Interviewer: The target is acylphosphatase from Halodesulfovibrio: MARQRYIVTGKVQGVGFRYWTHHTAFSLGLHGWVRNLPDGSIELVADGDISTLQQFEEELWQGPIKGQVATVTPCDTNLREPLSGFSMH

The starting antibody Fv is: VH: QVQLVQSGAEVKKPGSSVKVSCKASGGSFDDYEISWVRQAPGQGLEYLGYIFLMFDIIRYNQKFKGRVTITADKSTSTAYMELSSLRSEDTAVYYCARSSEEDSPHNPLRYWGQGTMVTVSS VL: DVVMTQSPLSLPVTLGQPASISCRSSQSLLDSDGNNYLYWFQQRPGQSPRRLIYKGSNRDSGVPDRFSGSGSGTDFTLKISRVEAEDVGVYYCMQALNFPLTFGQGTKLEIK

Predicted starting complex, target first:
């Protein structure tokens, strides 16, 4: 089990990205959350096994049909809290 | 008014396949999760998987690995569930069910079809 | 998979009396959004399941107010304040926090 934080840029707000992320992560069995950032990007954290996180990262590059993803950047995270489910913030 | 109408009962032999249809009305077909749930005679409920066309998501309960296929035809507002390599323990009523609009996400199984009895016997 | 355990499995009740059904999950169903992803269904004899309660305590439209859901985390309760003849059937809890969705074994409510 690993935890990965991502910052996603592009045309990613107002296009159903958080809703899509929720359903995609849920169907993969990942735990975490997703939120809009004030600068127009998306921040998310996902817990899961490494191979599932790699699959999820590939899906993040695609995103929902109405969106246009410019970058998906894996980042370090200092979050230590246990995560359950996959929520939209 | 939301309505889910399923295809009629089926009697199948072991080793064959069955495809159950679920025609949805009320609202935009793309906007909802359509899930499949089965119930063996006298038993509880068992979740098979779902389709969500808005995001091109199709997911299966791994218990049925490789045997269940869920598809949809947007032009007819119809979802399909196909179960292959049928066994006697697959004898059950198969339900389709749709998510609700009131609260998103995680608001599944709000509206249910009438059920389709599939009997697998030699 | 998240295991859902109901008790009792059989519940004979006198008409007009209250009924209470317990559901326990093997993992917390409380998400960081503050919601419990716990659902209750009623299945009358010969009918499809009908959703009664969503996200722990919210009654679906058309469900009589004698039905209520409570609890959080791992322990949940469905209560019927005054049982009516039409309440006969099997009641299921279900979780939707983790894929796949999983149901309890069911509680058969009967009028004694």
């Amino acid at each position: 089990m690993a935890r990965q934080r991502y910052i996603v840029t592009g045309k990613v707000q107002g296009v159903g990205f958080r809703y899509w992320t929720h359903h995609t992560a849920f169907s993969l069995g990942l735990h975490g959350w997703v939120r809009n950032l004030p600068d127009g990007s998306i921040e998310l954290v996902a817990d899961g096994d490494i191979s599932t996180l790699q699959q999820f990262e590939e899906e993040l590059w695609q995103g929902p049909i109405k969106g246009q993803v410019a970058t998906v950047t894996p980042c370090d995270t200092n979050l230590r809290e246990p995560l359950s489910g996959f929520s939209m913030h | 008014q939301v309505q889910l109408v399923q295809s009629g009962a089926e009697v199948k032999k072991p080793g064959s396949s069955v495809k159950v249809s679920c025609k949805a009305s009320g609202g935009s077909f793309d906007d909802y999760e359509i899930s499949w749930v089965r119930q063996a005679p006298g038993q509880g409920l068992e979740y098979l998987g779902y389709i969500f066309l808005m995001f091109d998501i199709i997911r299966y309960n791994q218990k049925f690995k490789g045997r269940v296929t869920i598809t949809a035809d947007k032009s007819t507002s119809t979802a399909y569930m196909e179960l292959s390599s049928l066994r006697s323990e697959d004898t059950a009523v198969y339900y389709c069910a749709r998510s609700s609009e009131e609260d998103s996400p995680h608001n599944p199984l709000r509206y249910w079809g009438q059920g389709t009895m599939v009997t697998v016997s030699s | 998979d998240v295991v859902m355990t109901q008790s009792p499995l059989s519940l004979p009740v006198t008409l007009g009396q209250p009924a209470s059904i317990s559901c326990r999950s093997s993992q917390s169903l409380l998400d960081s959004d503050g919601n419990n992803y716990l659902y209750w269904f009623q299945q009358r004899p010969g009918q499809s399941p009908r959703r009664l309660i969503y996200k722990g305590s919210n009654r679906d439209s058309g469900v009589p107010d004698r039905f209520s859901g409570s609890g959080s985390g791992t322990d949940f309760t469905l209560k019927i304040s005054r049982v009516e003849a039409e309440d006969v059937g099997v009641y299921y809890c279900m979780q939707a926090l983790n894929f796949p969705l999983t149901f309890g074994q069911g509680t058969k409510l009967e009028i004694k």

Designer: The structures and binding changes are computed predictions of each variant's interface, not measurements.

Interviewer: Numbering each chain sequentially, the first trial puts tyrosine in place of heavy Asp103 and threonine in place of heavy Pro105. Is that a predicted gain in affinity?

Designer: Yes, predicted affinity improves, and this becomes the working design. Asp103 has no lasting contact, whereas Tyr103 lies against target Tyr19 and hydrogen-bonds to it through the backbone. Thr105 keeps proline's contact with target His22 but gives up target Tyr19 and Met88. Aromatic packing and a less constrained loop may both help.

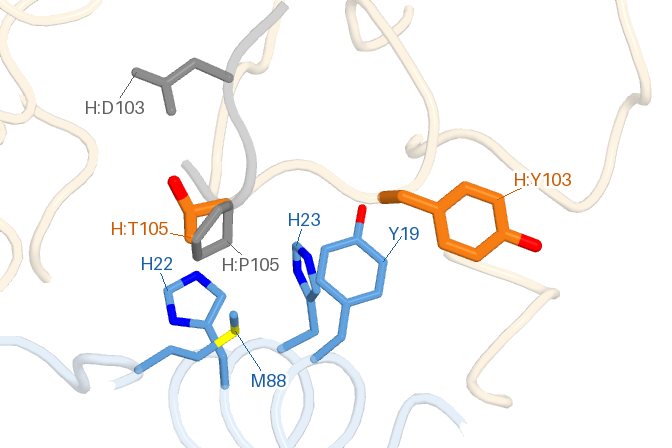
Tyrosine in place of heavy Asp103 and threonine in place of heavy Pro105, old side chains gray and new orange, with target Tyr19, His22, His23 and Met88 in blue. In every panel, a dashed line is a polar contact in that particular model; the text counts only contacts that most of the models share.

Interviewer: Is tyrosine in place of heavy His106 enhancing, neutral or detrimental?

Designer: Strongly detrimental, as modelled. His106 rests on target Phe26, and its backbone bonds to target His22. With tyrosine, the antibody cannot be placed reliably, so the contacts offer no explanation.

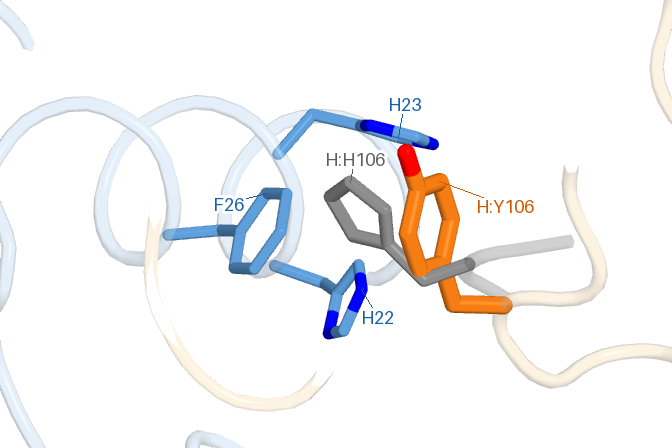
Tyrosine in place of heavy His106, with target His22, His23 and Phe26.

Interviewer: Could leucine in place of both heavy Phe55 and heavy Ile57 weaken the interaction?

Designer: Yes, it is predicted to weaken it greatly. Phe55 covers Tyr19, Trp20 and His23 on the target helix, while Ile57 meets target His23 and Ser27. The variant has no dependable structure, but since leucine is also hydrophobic, shape may matter here.

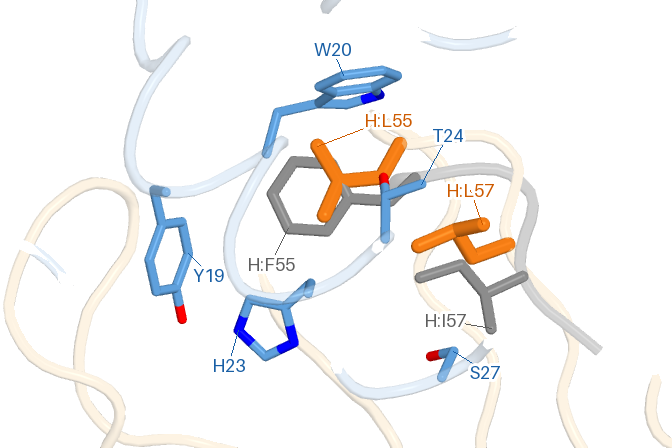
Leucine in place of heavy Phe55 and Ile57, with target Tyr19, Trp20, His23, Thr24 and Ser27.

Interviewer: Do isoleucine in place of heavy Phe55 and tryptophan in place of heavy His106 raise predicted affinity?

Designer: No, predicted affinity falls. Ile55 touches the same residues as phenylalanine, but Trp106 trades target His22 and Phe26 for target His23. Heavy Arg59 also loses its bond to the backbone of target Ser27. The bulky tryptophan may shift the fit, though either swap could be responsible.

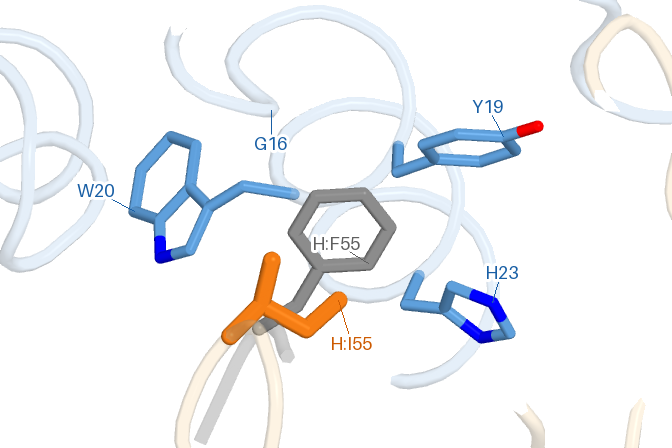
Isoleucine in place of heavy Phe55, the old binder overlaid on the new pose, with target Gly16, Tyr19, Trp20 and His23.

Interviewer: How would you classify aspartate in place of heavy Glu33 with proline in place of heavy Thr105?

Designer: Detrimental, by the prediction. Glu33 only grazes target His23, and Thr105 sits against target His22. The swaps shorten an acidic side chain and stiffen a loop, but the resulting complex is too uncertain to show which matters.

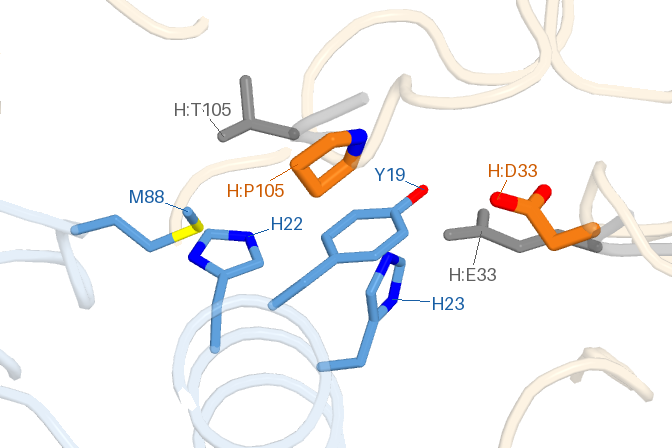
Aspartate in place of heavy Glu33 and proline in place of heavy Thr105, with target Tyr19, His22, His23 and Met88.

Interviewer: Might glutamate in place of light Asp31 and asparagine in place of light Leu101 loosen binding?

Designer: Yes, a large loss is expected. Asp31 touches target Ser87, and Leu101 leans on target Phe26. Polar asparagine may suit that ring poorly, but with no trustworthy arrangement for the variant, that is conjecture.

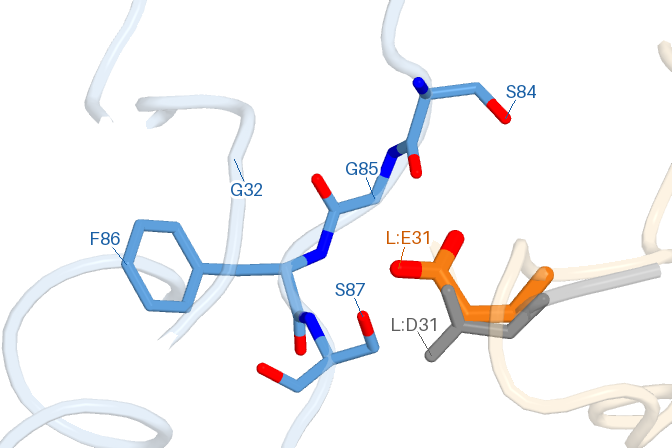
Glutamate in place of light Asp31, with target Gly32, Ser84, Gly85, Phe86 and Ser87.

Interviewer: Is a gain expected from asparagine in place of heavy Ile57 and glutamate in place of light Ser28?

Designer: No, computed affinity drops sharply. Ile57 contacts target His23 and Ser27, while Ser28 merely brushes target Ser84. Losing hydrophobic cover on the helix is a plausible cause, although the new contacts cannot be established.

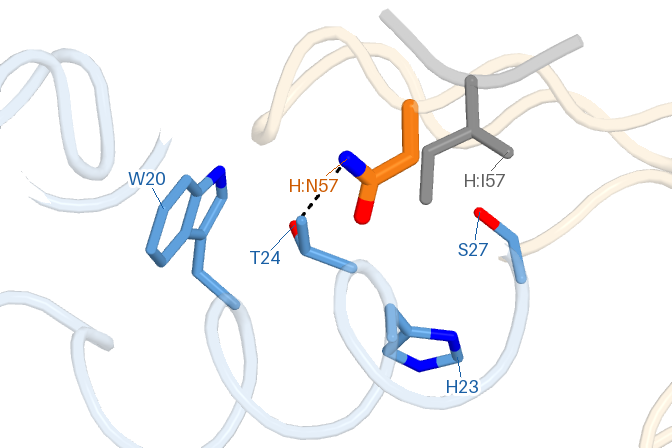
Asparagine in place of heavy Ile57, with target Trp20, His23, Thr24 and Ser27.

Interviewer: Does histidine in place of light Asp31 count as enhancing, neutral or detrimental?

Designer: Strongly enhancing in the prediction, and it joins the working design. Aspartate touches only target Ser87. Histidine lies across target Gly85 and Ser87 and hydrogen-bonds to the backbone of target Phe86, while light Leu30 and Ser32 gain backbone bonds to target Ser84. A flat ring that can donate a hydrogen bond seems to fit this stretch better than an acid.

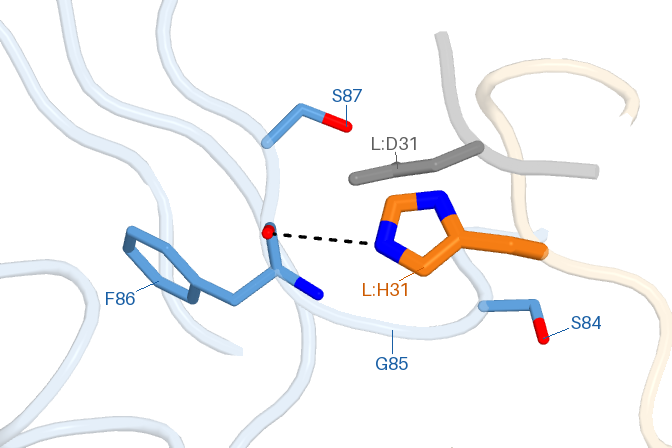
Histidine in place of light Asp31, with target Ser84, Gly85, Phe86 and Ser87.

Interviewer: On this new background, could tyrosine in place of heavy His106 weaken the interaction?

Designer: Yes, modelled binding weakens. Tyr106 touches target His22 and bonds to both it and the backbone of target Phe86, but loses histidine's contact with target Phe26. Heavy Ile57 also leaves target Trp20. The added hydrogen bonds apparently do not repay the cost of fitting a larger ring.

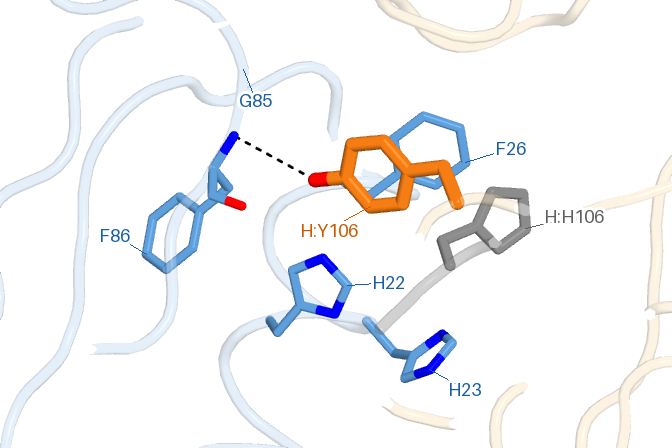
Tyrosine in place of heavy His106, with target His22, His23, Phe26, Gly85 and Phe86.

Interviewer: Does asparagine in place of heavy Phe52 improve predicted affinity?

Designer: No, it reduces predicted affinity. Both side chains touch target His23, and asparagine adds a hydrogen bond to it. Burying an amide costs it its bonds to water, so nonpolar cover may be worth more here.

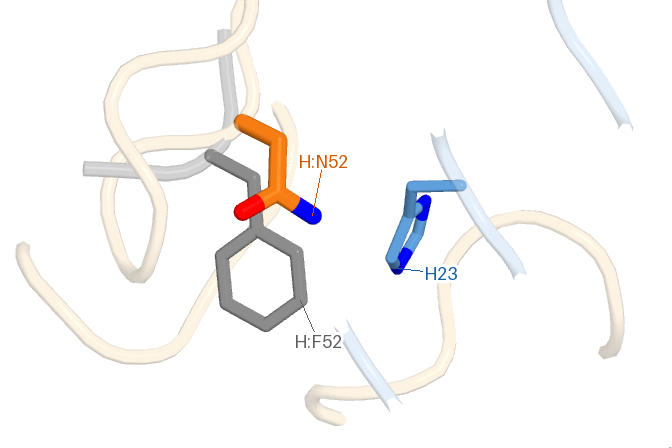
Asparagine in place of heavy Phe52, with target His23.

Interviewer: How do you classify serine in place of heavy Phe55?

Designer: Detrimental to computed binding. Phenylalanine spans target Gly16, Tyr19 and Trp20, whereas little serine reaches only Trp20. This lone swap suggests that the patch needs a broad hydrophobic face.

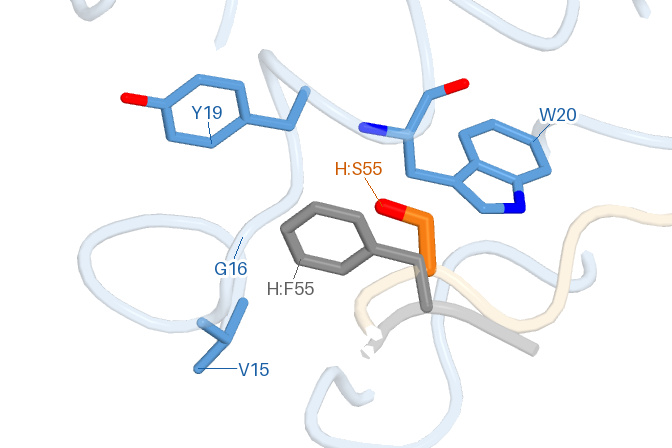
Serine in place of heavy Phe55, with target Val15, Gly16, Tyr19 and Trp20.

Interviewer: Could valine in place of heavy Tyr50 and asparagine in place of light Leu97 hurt binding?

Designer: Yes, the predicted loss is large. Tyr50 skims target His23 and Phe26, while valine holds no contact. Asn97 exchanges leucine's packing against target Gly85 for a hydrogen bond to target Ser84. Both swaps remove packing surface, and either could account for the loss.

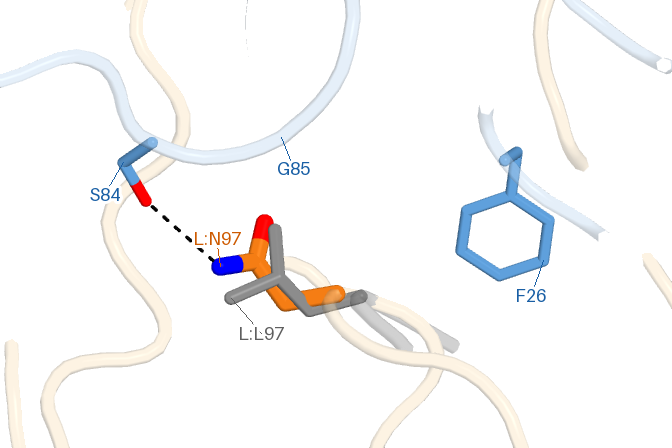
Asparagine in place of light Leu97, with target Phe26, Ser84 and Gly85.

Interviewer: Is phenylalanine in place of light Asn98 predicted to gain affinity?

Designer: No, modelled affinity falls steeply. Asn98 hydrogen-bonds to the target's His31, whereas phenylalanine can only rest against it. This site seems to need a polar partner.

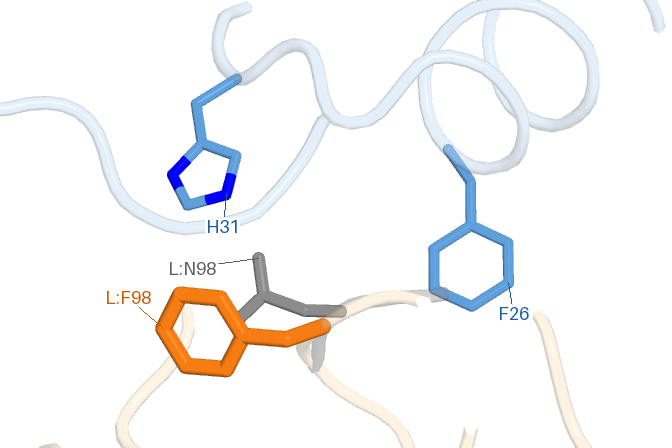
Phenylalanine in place of light Asn98, with target Phe26 and His31.

Interviewer: Take methionine in place of heavy Ile57 with threonine in place of heavy His106: enhancing, neutral or detrimental?

Designer: About neutral, as computed, so the working design stays. Met57 keeps target His23 and trades target Trp20 for Thr24. Thr106 leaves target Phe26 and hardly reaches target His22, but heavy Thr105 picks up that ring and a backbone bond to His22, which may compensate.

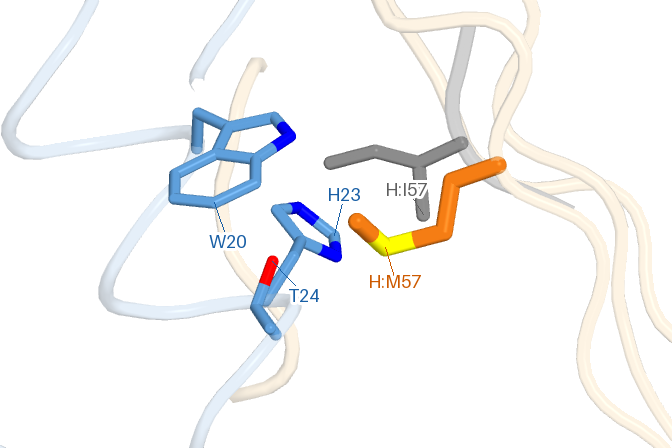
Methionine in place of heavy Ile57, with target Trp20, His23 and Thr24.

Interviewer: Might glutamine in place of light Ser32 and arginine in place of light Leu97 weaken the interaction?

Designer: Yes, it is expected to weaken severely. Ser32 bonds twice to the backbone of target Ser84, and Leu97 sits against target Gly85. Longer side chains might crowd this close approach, but no reliable complex emerges to show it.

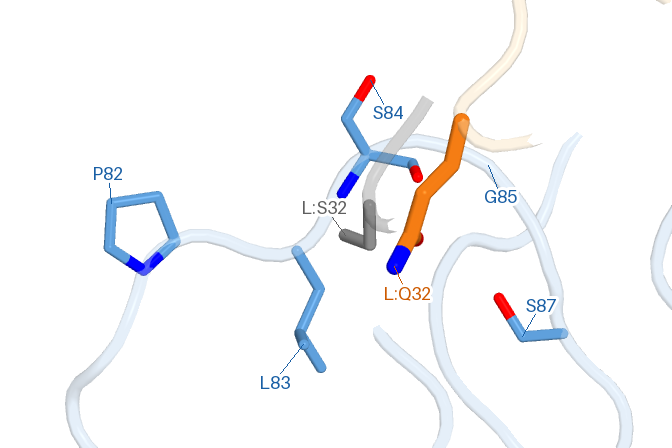
Glutamine in place of light Ser32, with target Pro82, Leu83, Ser84, Gly85 and Ser87.

Interviewer: Do leucine in place of heavy Phe52 and phenylalanine in place of heavy Asp56 raise predicted affinity?

Designer: Yes, predicted affinity rises, and both enter the working design. Leu52 keeps nonpolar contact with target His23. Phe56 touches target Ile65 as aspartate does, but a ring plausibly suits that hydrophobic residue better than a charge. Heavy Tyr50 also gains packing against target His23, and heavy Thr105 against target Phe26, while light His31 loses its bond to target Phe86. Neither swap can be credited alone.

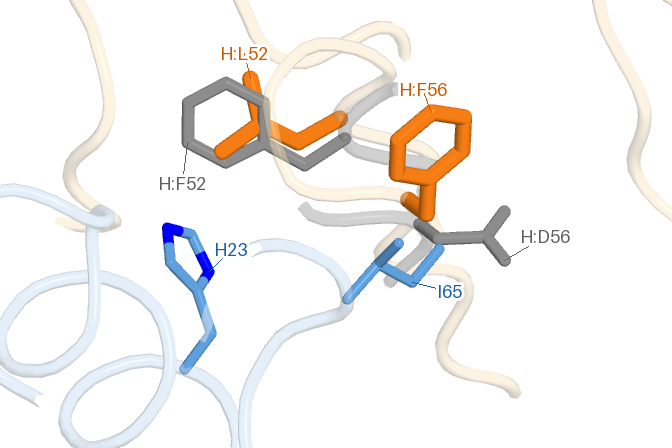
Leucine in place of heavy Phe52 and phenylalanine in place of heavy Asp56, with target His23 and Ile65.

Interviewer: How would you classify proline in place of heavy Thr105 by itself?

Designer: Detrimental, as modelled. Thr105 bonds to target His22 through both backbone and side chain, and touches target His23 and Phe26. Proline meets target Tyr19, His22 and His23 but makes neither bond, and heavy Tyr103 loses its backbone bond to target His23. Proline's rigidity and lack of hydrogen-bond donors may outweigh the contacts gained elsewhere.

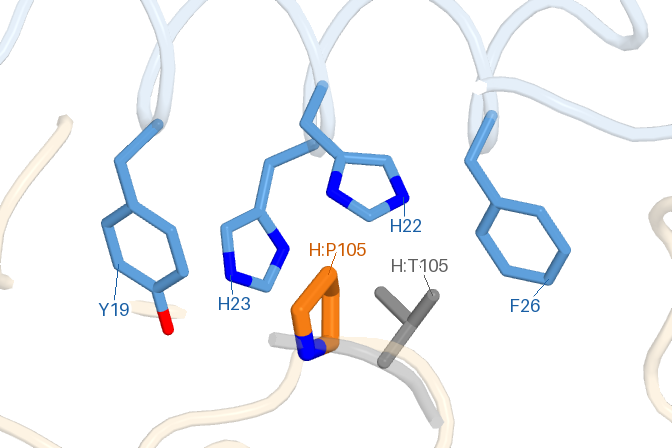
Proline in place of heavy Thr105, with target Tyr19, His22, His23 and Phe26.

Interviewer: Which design is best overall?

Designer: The one carrying heavy Leu52, Phe56, Tyr103 and Thr105 with light His31. Its interface is confidently modelled, and it is predicted to bind far better than the start: VH: QVQLVQSGAEVKKPGSSVKVSCKASGGSFDDYEISWVRQAPGQGLEYLGYILLMFFIIRYNQKFKGRVTITADKSTSTAYMELSSLRSEDTAVYYCARSSEEYSTHNPLRYWGQGTMVTVSS VL: DVVMTQSPLSLPVTLGQPASISCRSSQSLLHSDGNNYLYWFQQRPGQSPRRLIYKGSNRDSGVPDRFSGSGSGTDFTLKISRVEAEDVGVYYCMQALNFPLTFGQGTKLEIK

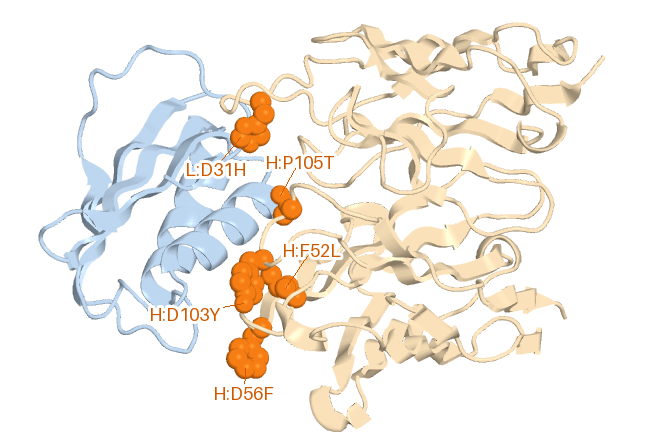
The whole final complex, target pale blue and binder pale orange, with side chains that differ from the start as orange spheres.

Interviewer: What does this target want from a binder?

Designer: The predictions favor hydrophobic cover around target Tyr19, Trp20 and His23: an aromatic at heavy 55 and nonpolar side chains at heavy 52 and 57. Paired swaps also support rings at heavy 103, beside target Tyr19, and heavy 56, beside target Ile65. Light Phe99 and Leu101 cover target Phe26.

They favor polar side chains at particular spots: threonine at heavy 105 for target His22, asparagine at light 98 for target His31, and histidine at light 31, next to a small Ser32, along target Ser84 to Ser87.

They disfavor large rings at heavy 106, proline at heavy 105 and, less certainly, polar replacements for light Leu97. Above all, they warn against trading packing for an extra hydrogen bond.